Mutating a nanobody against a phospholipid transport protein

The target is the phospholipid transport system transporter-binding protein from Thalassotalea, or possibly one domain of it: MTVKITMNDDGIALAGELTQATITQALEKQSVRFFEQKNVTIDLAGIVKVDTAGLAWLLTLVELASSQSSKVCFTHLSTELQNLVKLSAVDSFLPSH

The starting binder is a nanobody: QVKLQESGGGLVQPGGSLRLSCASSVPLRGIFIMGWYRQAPGKQRELVAGIFRSGLPSYADSVKGRFTISRDDAKNTVFLQMNSLTTEDTAVYYCNAFLLEDGALYRYWGQGTQVTVSS

In silico complex, binder last:
């Protein structure tokens, strides 16, 4: 299964799984284009599975946004992701609504 | 493996300041996120402040404006400047490092240093 990316003027939507198997070099290369605007919202409503590799990738997106003078915010975090963020104690590193 | 050594804890009066240091056995540029967590008696360990290898800091709401995280790459050391301390800041403060290897986070902890804010 791959991560499906939908980009439009208002933001980015991701669908599928964010796991060790789906976080590929190709996906990382595509993410460079996420932050061409100053404020980017990434909608996670379509994410049905996440593990620690997925969380790590989301944290790399925060760092990437900053390096391109952009800000990122994530929305519609699943219960699974919210629990993973809490267990990892990284809440303040992952901007979310 | 990454070794983290904290120093700078101690006893201080309310309104006082302390500066914590965390020396790393590896270059800071190889550490994805480095920072400070604290645990007060009867509470869960909580994030205080962190800094990405890019230099981007993040702070818990309870310490914003009072605490400043910084890094000195030449000394492989991260600092936490703690100003305007209150008794609510009394806790054991742990240095923490996240390394990112092959898409996975690996977490390392220091041994902790006690900060006590008391009259």
């Amino acid at each position: 299964m791959t991560v499906k990316i939908t980009m439009n003027d208002d933001g980015i939507a991701l669908a599928g799984e964010l796991t060790q198997a789906t976080i590929t070099q190709a996906l990382e290369k595509q993410s460079v284009r996420f932050f061409e605007q100053k404020n980017v919202t990434i909608d996670l409503a379509g994410i049905v599975k996440v593990d620690t590799a997925g969380l790590a990738w989301l944290l790399t997106l925060v760092e990437l946004a900053s390096s391109q003078s952009s800000k990122v915010c994530f929305t519609h975090l699943s219960t699974e992701l919210q629990n993973l963020v809490k267990l990892s104690a990284v809440d303040s590193f992952l901007p979310s609504h | 493996q990454v070794k983290l050594q904290e120093s700078g804890g101690g006893l201080v009066q309310p309104g006082g300041s302390l500066r914590l240091s965390c020396a790393s056995s590896v270059p800071l540029r190889g550490i994805f996120i480095m920072g400070w967590y604290r645990q007060a008696p009867g509470k869960q360990r909580e994030l205080v402040a962190g800094i990405f290898r890019s230099g981007l800091p993040s702070y818990a709401d309870s310490v914003k404006g009072r605490f400043t995280i910084s890094r000195d790459d030449a000394k492989n050391t991260v600092f936490l400047q703690m100003n305007s301390l209150t008794t609510e800041d009394t806790a054991v403060y742990y240095c923490n490092a996240f390394l990112l290897e092959d898409g996975a986070l690996y977490r390392y902890w220091g041994q902790g240093t006690q900060v006590t804010v008391s009259s």

The site is mostly helical. Binder I33, L47 and F52 gather around target F93, binder R53 forms a salt bridge with target E63, and binder Y37, S58 and R107 hydrogen-bond to the target backbone at A89, S92 and S88, respectively. Numbering is sequential along each chain and follows no antibody scheme.

All structures and effects here come from comparing computed models, not from measurements. Each design mutates the parent, the best binder so far, and replaces it only by outperforming it.

Problem: What does F52L do in CDR2?

Solution: The modelled interface deteriorates. F52 rests against target V62, E63 and F93. Leucine loses V62, and binder L47 also parts from target F93. The smaller side chain probably fills this hydrophobic patch less well.

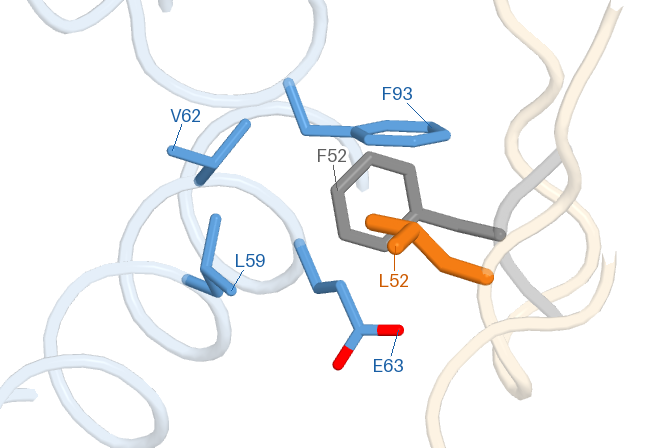
F52L is shown with the old side chain in gray, the new one in orange, and target L59, V62, E63 and F93 in blue. In every panel, a dashed line is a polar contact in that particular model; the description keeps to bonds found in a majority of the models.

Problem: How does F32H fare in CDR1?

Solution: It comes out behind in the prediction. Phenylalanine lies against target L59 and T60, whereas histidine only grazes target E63. Nonpolar packing seems to be surrendered with no firm polar contact in return.

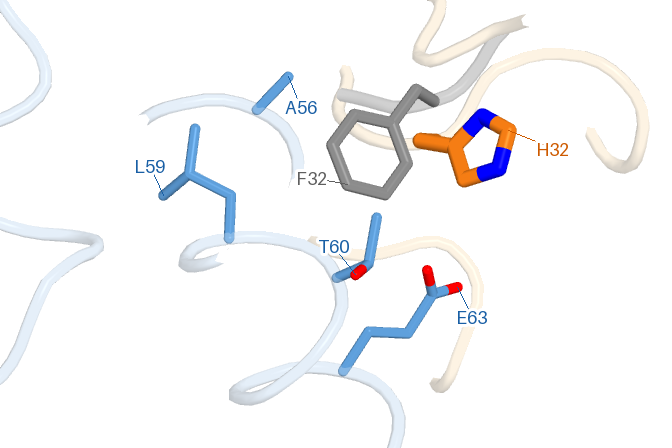
F32H is shown with target A56, L59, T60 and E63.

Problem: What follows from Y59F+A104G?

Solution: The pair outperforms the parent in silico and is carried forward. In CDR2, removing the tyrosine hydroxyl ends a faint contact with target S92. In CDR3, alanine has no steady partner, while glycine brushes target T52, A53 and A56. Losing the methyl group may let the loop approach the helix, but neither mutation can be credited alone.

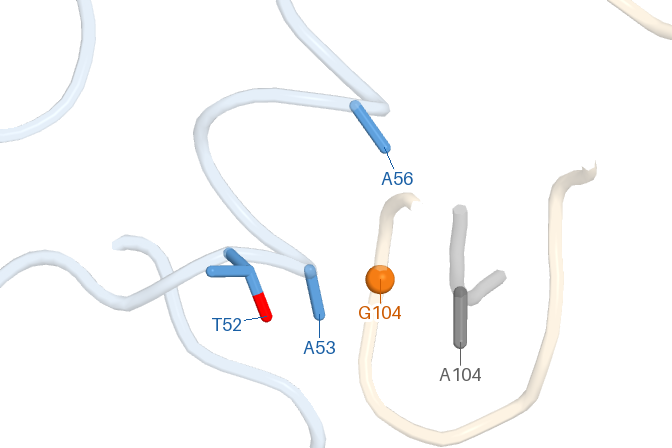
A104G is shown with target T52, A53 and A56.

Problem: What happens with F32N?

Solution: The modelled interface improves, and this design becomes the parent. Asparagine gives up the packing on target L59 and T60 but hydrogen-bonds to target E63, while binder S54 moves from that glutamate to target S66. The amide may place a donor where the carboxylate can use it, a bond that histidine does not make.

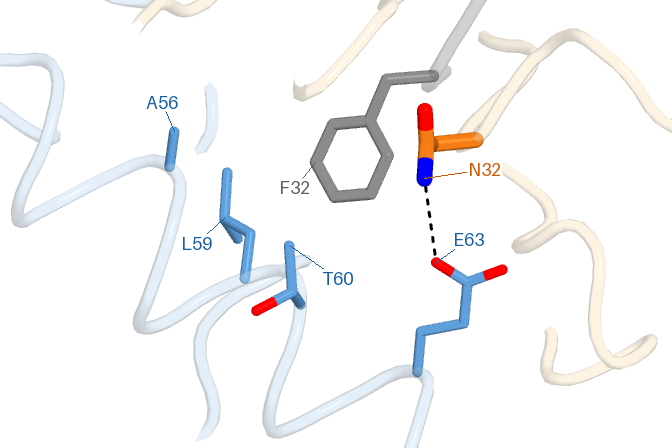
F32N is shown with target A56, L59, T60 and E63.

Problem: How does S58E+F98Q compare with the parent?

Solution: It falls far behind in the prediction. Glutamate stays against target S92 and F93 but loses serine's hydrogen bonds to S92. In CDR3, glutamine only skims target V90 and F93, which phenylalanine covers. The lost bonds, the polar amide at a hydrophobic patch, or both could be responsible.

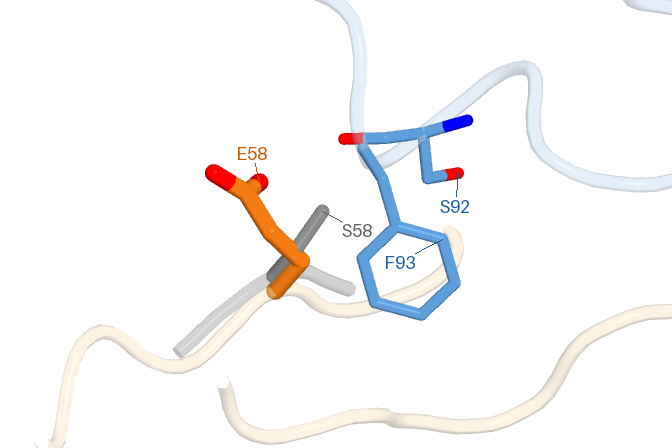
S58E is shown with target S92 and F93.

Problem: What is the effect of R107H in CDR3?

Solution: It is predicted to destabilize the complex greatly. Both residues hydrogen-bond to the backbone of target S88, and binder F98 and L105 even gain packing, so the contacts do not explain the result. Arginine's reach or charge may matter.

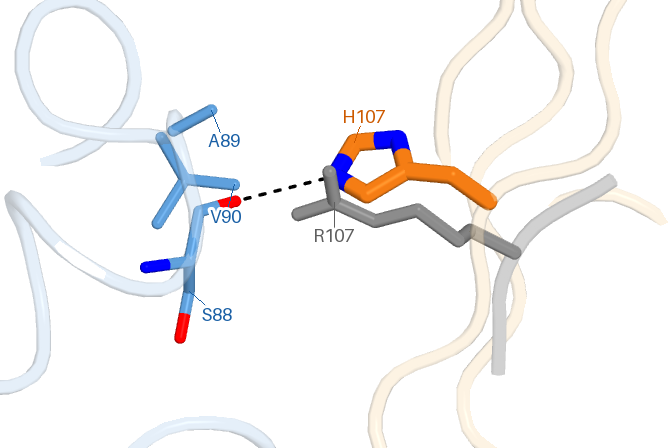
R107H is shown with target S88, A89 and V90.

Problem: What about S58N+R107E?

Solution: The pair underperforms in silico. Asparagine keeps the hydrogen bond to the backbone of target S92 but loses serine's other contacts with that residue. Glutamate, unable to donate as arginine does, loses the bond to the backbone of target S88. Binder Y37 also stops packing against target A89. The cost cannot be assigned to either mutation alone.

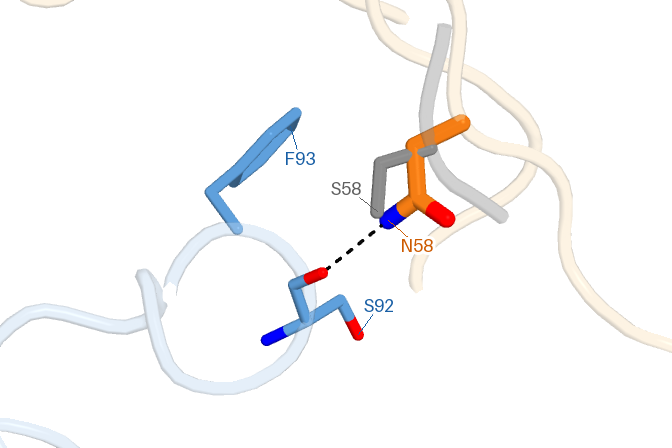
S58N is shown with target S92 and F93.

Problem: How does L56H fare in CDR2?

Solution: The modelled interface deteriorates sharply. Leucine and histidine both sit against target S66, so the contacts leave the loss unexplained. A flat, polar ring may fit this spot less well.

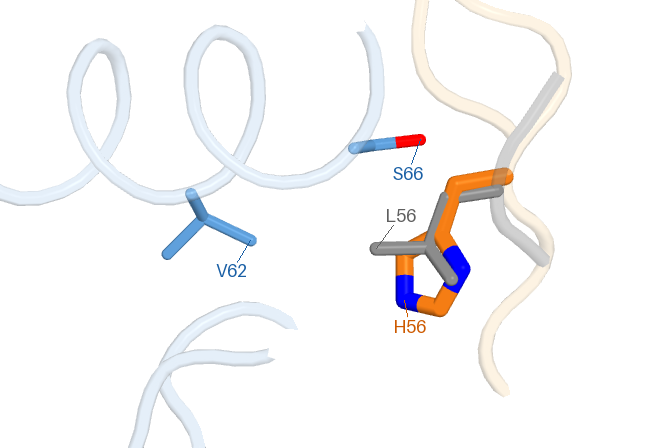
L56H is shown with target V62 and S66.

Problem: What does F52M+L56N do?

Solution: It is expected to hurt severely. The parent's F52 lies against target V62, E63 and F93, and its L56 against target S66. The mutant cannot be placed reliably, so its contacts are unknown. Replacing a rigid ring with a flexible chain and a leucine with an amide may erode CDR2's packing surface.

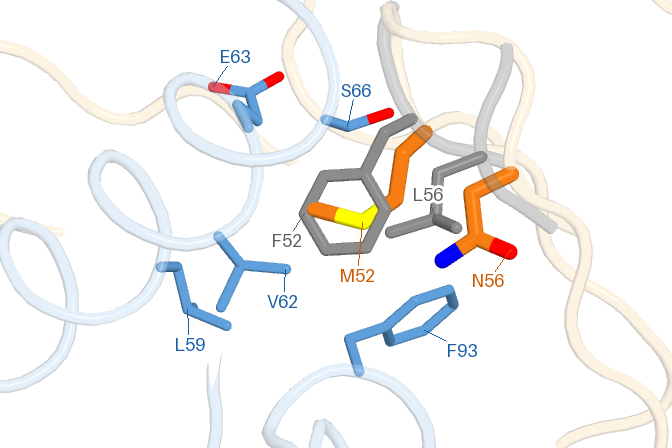
F52M+L56N is shown with target L59, V62, E63, S66 and F93.

Problem: What happens with N32R?

Solution: It underperforms by a wide margin in silico. The hydrogen bond to target E63 becomes a salt bridge, but binder S54 leaves target S66 for E63, and binder L100 loses target L59. The long side chain apparently disturbs its neighbours, so pairing opposite charges need not pay.

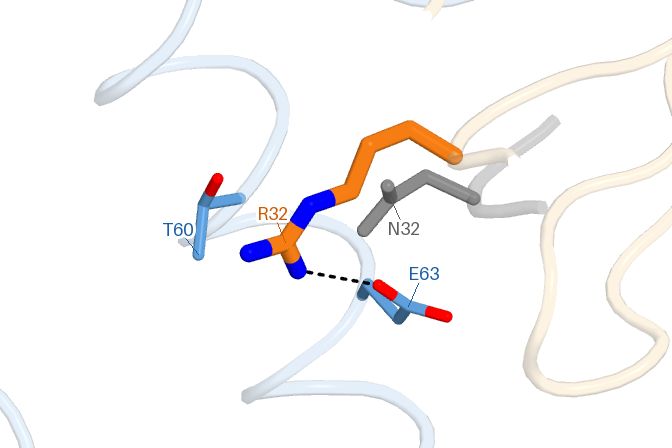
N32R is shown with target T60 and E63.

Problem: How does F52N compare with the parent?

Solution: It is predicted to destabilize the complex strongly. Asparagine keeps target E63 but loses target V62 and F93. Binder N32 loses its hydrogen bond, and binder Y37 releases target A89. As with F52L, the inference is that this patch needs a large hydrophobic group.

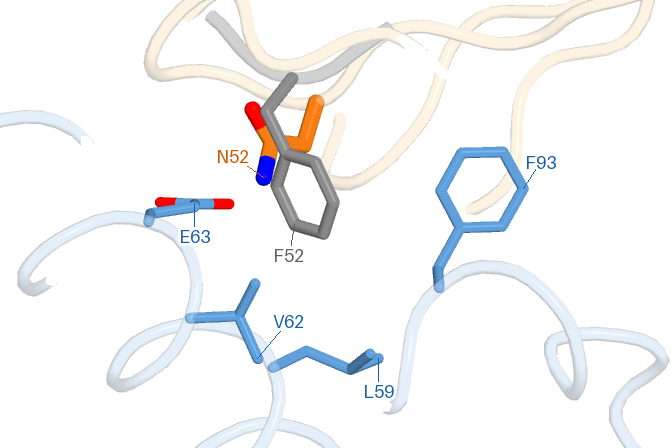
F52N is shown with target L59, V62, E63 and F93.

Problem: What follows from G104Y?

Solution: It comes out far behind in the prediction. Glycine lightly touches target A56, whereas tyrosine hydrogen-bonds to target Q20, and binder S54 no longer rests on target S66. The new bond may not repay the bulk added to the loop, a reading consistent with the earlier design containing A104G.

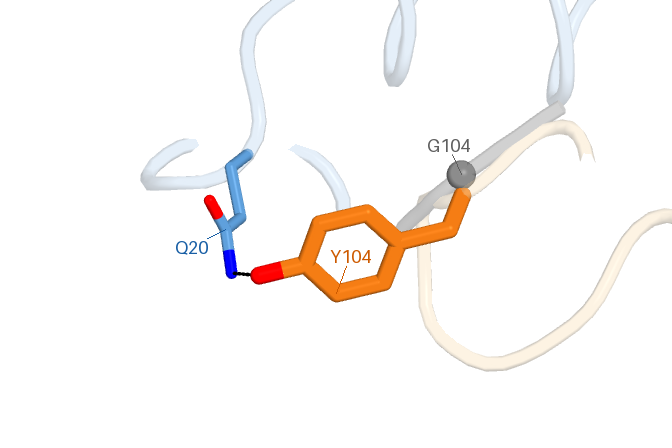
G104Y is shown with target Q20.

Problem: What is the effect of L56I?

Solution: It is expected to hurt greatly. Isoleucine still meets target S66, though binder S54 loses its packing there. That small change hardly accounts for the outcome, but together with L56H it suggests that leucine's particular shape matters.

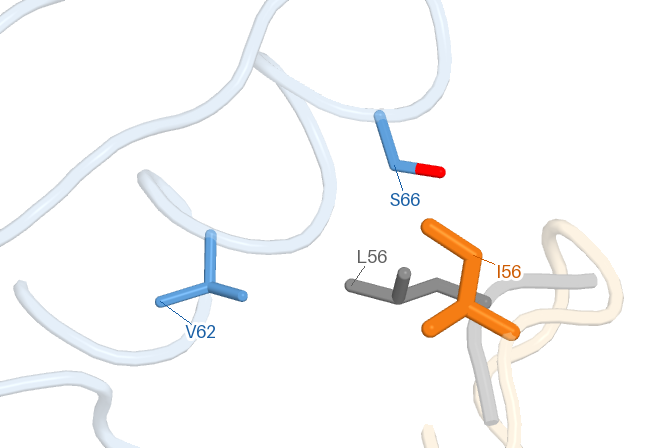
L56I is shown with target V62 and S66.

Problem: How does F59N fare in CDR2?

Solution: The design underperforms in silico. Either side chain only grazes target S92, and binder S54 again loses packing against target S66. The effect may be indirect, with the ring helping to support CDR2.

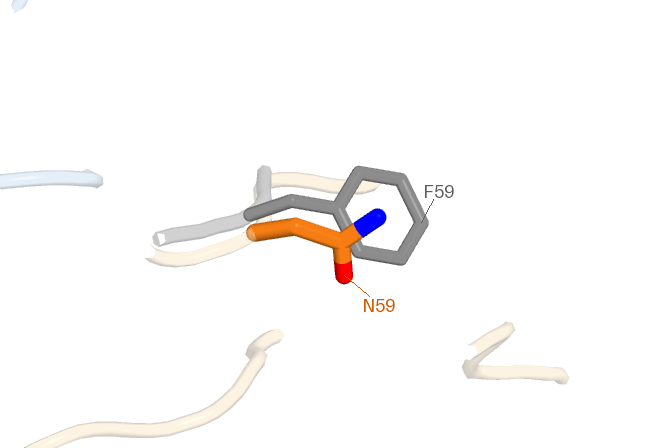
F59N is shown with no target residue close enough to be drawn.

Problem: What does I33T do in CDR1?

Solution: The modelled interface deteriorates severely. Isoleucine presses against target F93, while the threonine design has no dependable placement from which to read contacts. A smaller, more polar residue probably makes a poor partner for that ring.

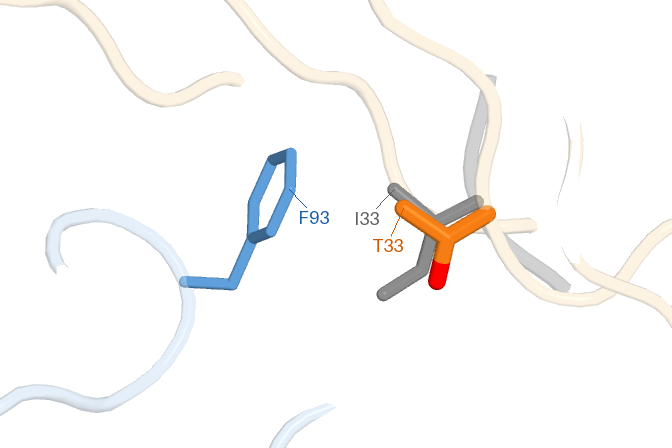
I33T, laid onto the parent's pose, is shown with target F93.

Problem: What happens with F98L?

Solution: It comes out ahead in the prediction and is carried forward. Leucine touches target V90 and F93 more lightly than phenylalanine does, while binder L105 gains packing against target T52. A smaller residue that remains nonpolar may let CDR3 settle better. Glutamine also lightens these contacts, but it is polar and appears only alongside S58E.

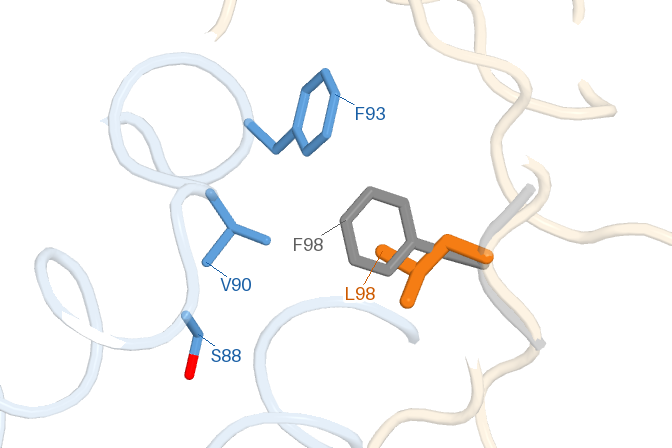
F98L is shown with target S88, V90 and F93.

Problem: How does L105T compare with the parent?

Solution: It is predicted to destabilize the complex greatly. Leucine lies against target T52 and L55, whereas threonine hydrogen-bonds to target S88 in a shifted pose. CDR2 gains contacts, but binder N32 loses its bond to target E63 and binder Y37 leaves target A89. Leucine's nonpolar packing may help hold the binder's orientation.

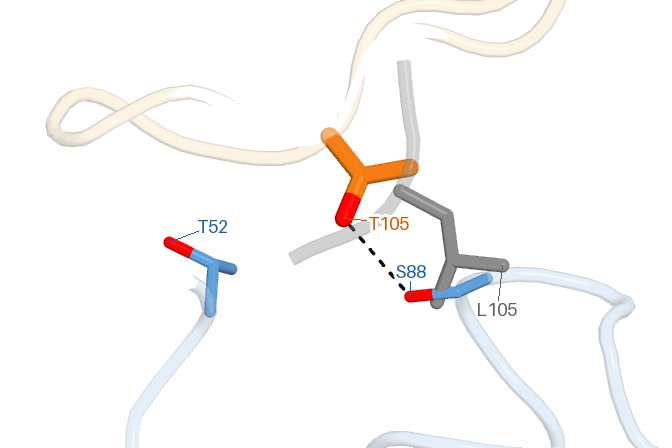
L105T is shown with target T52 and S88, with the old binder laid onto the new pose.

The best design overall carries F32N+Y59F+F98L+A104G: QVKLQESGGGLVQPGGSLRLSCASSVPLRGINIMGWYRQAPGKQRELVAGIFRSGLPSFADSVKGRFTISRDDAKNTVFLQMNSLTTEDTAVYYCNALLLEDGGLYRYWGQGTQVTVSS

It comes out far ahead of the starting binder in the prediction, and its interface is modelled with confidence.

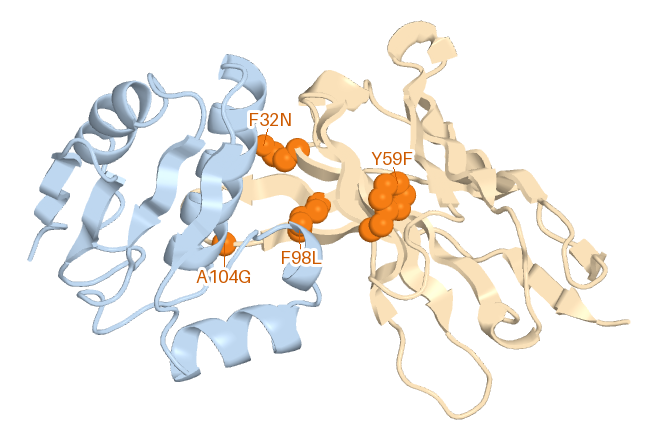
The whole final complex is shown with the target in pale blue, the binder in pale orange, and side chains that differ from the start as orange spheres.

The predictions favor a binder that covers the hydrophobic surface around target V62, V90 and F93, using an aromatic ring at binder position 52 and aliphatic side chains at 33, 47 and 98. They also favor leucine at 56 against target S66, leucine at 105 against target T52 and L55, and a very small residue at 104.

Around this packing, they favor well-placed polar groups: binder N32 and R53 at target E63, binder S54 at target S66, and binder Y37, S58 and R107 along the target backbone at A89, S92 and S88. They argue against shrinking binder 33, 52 or 105 or making them polar, placing bulky residues at 32 or 104, and replacing L56 or R107. A new hydrogen bond or salt bridge is not expected to help if the surrounding fit suffers for it.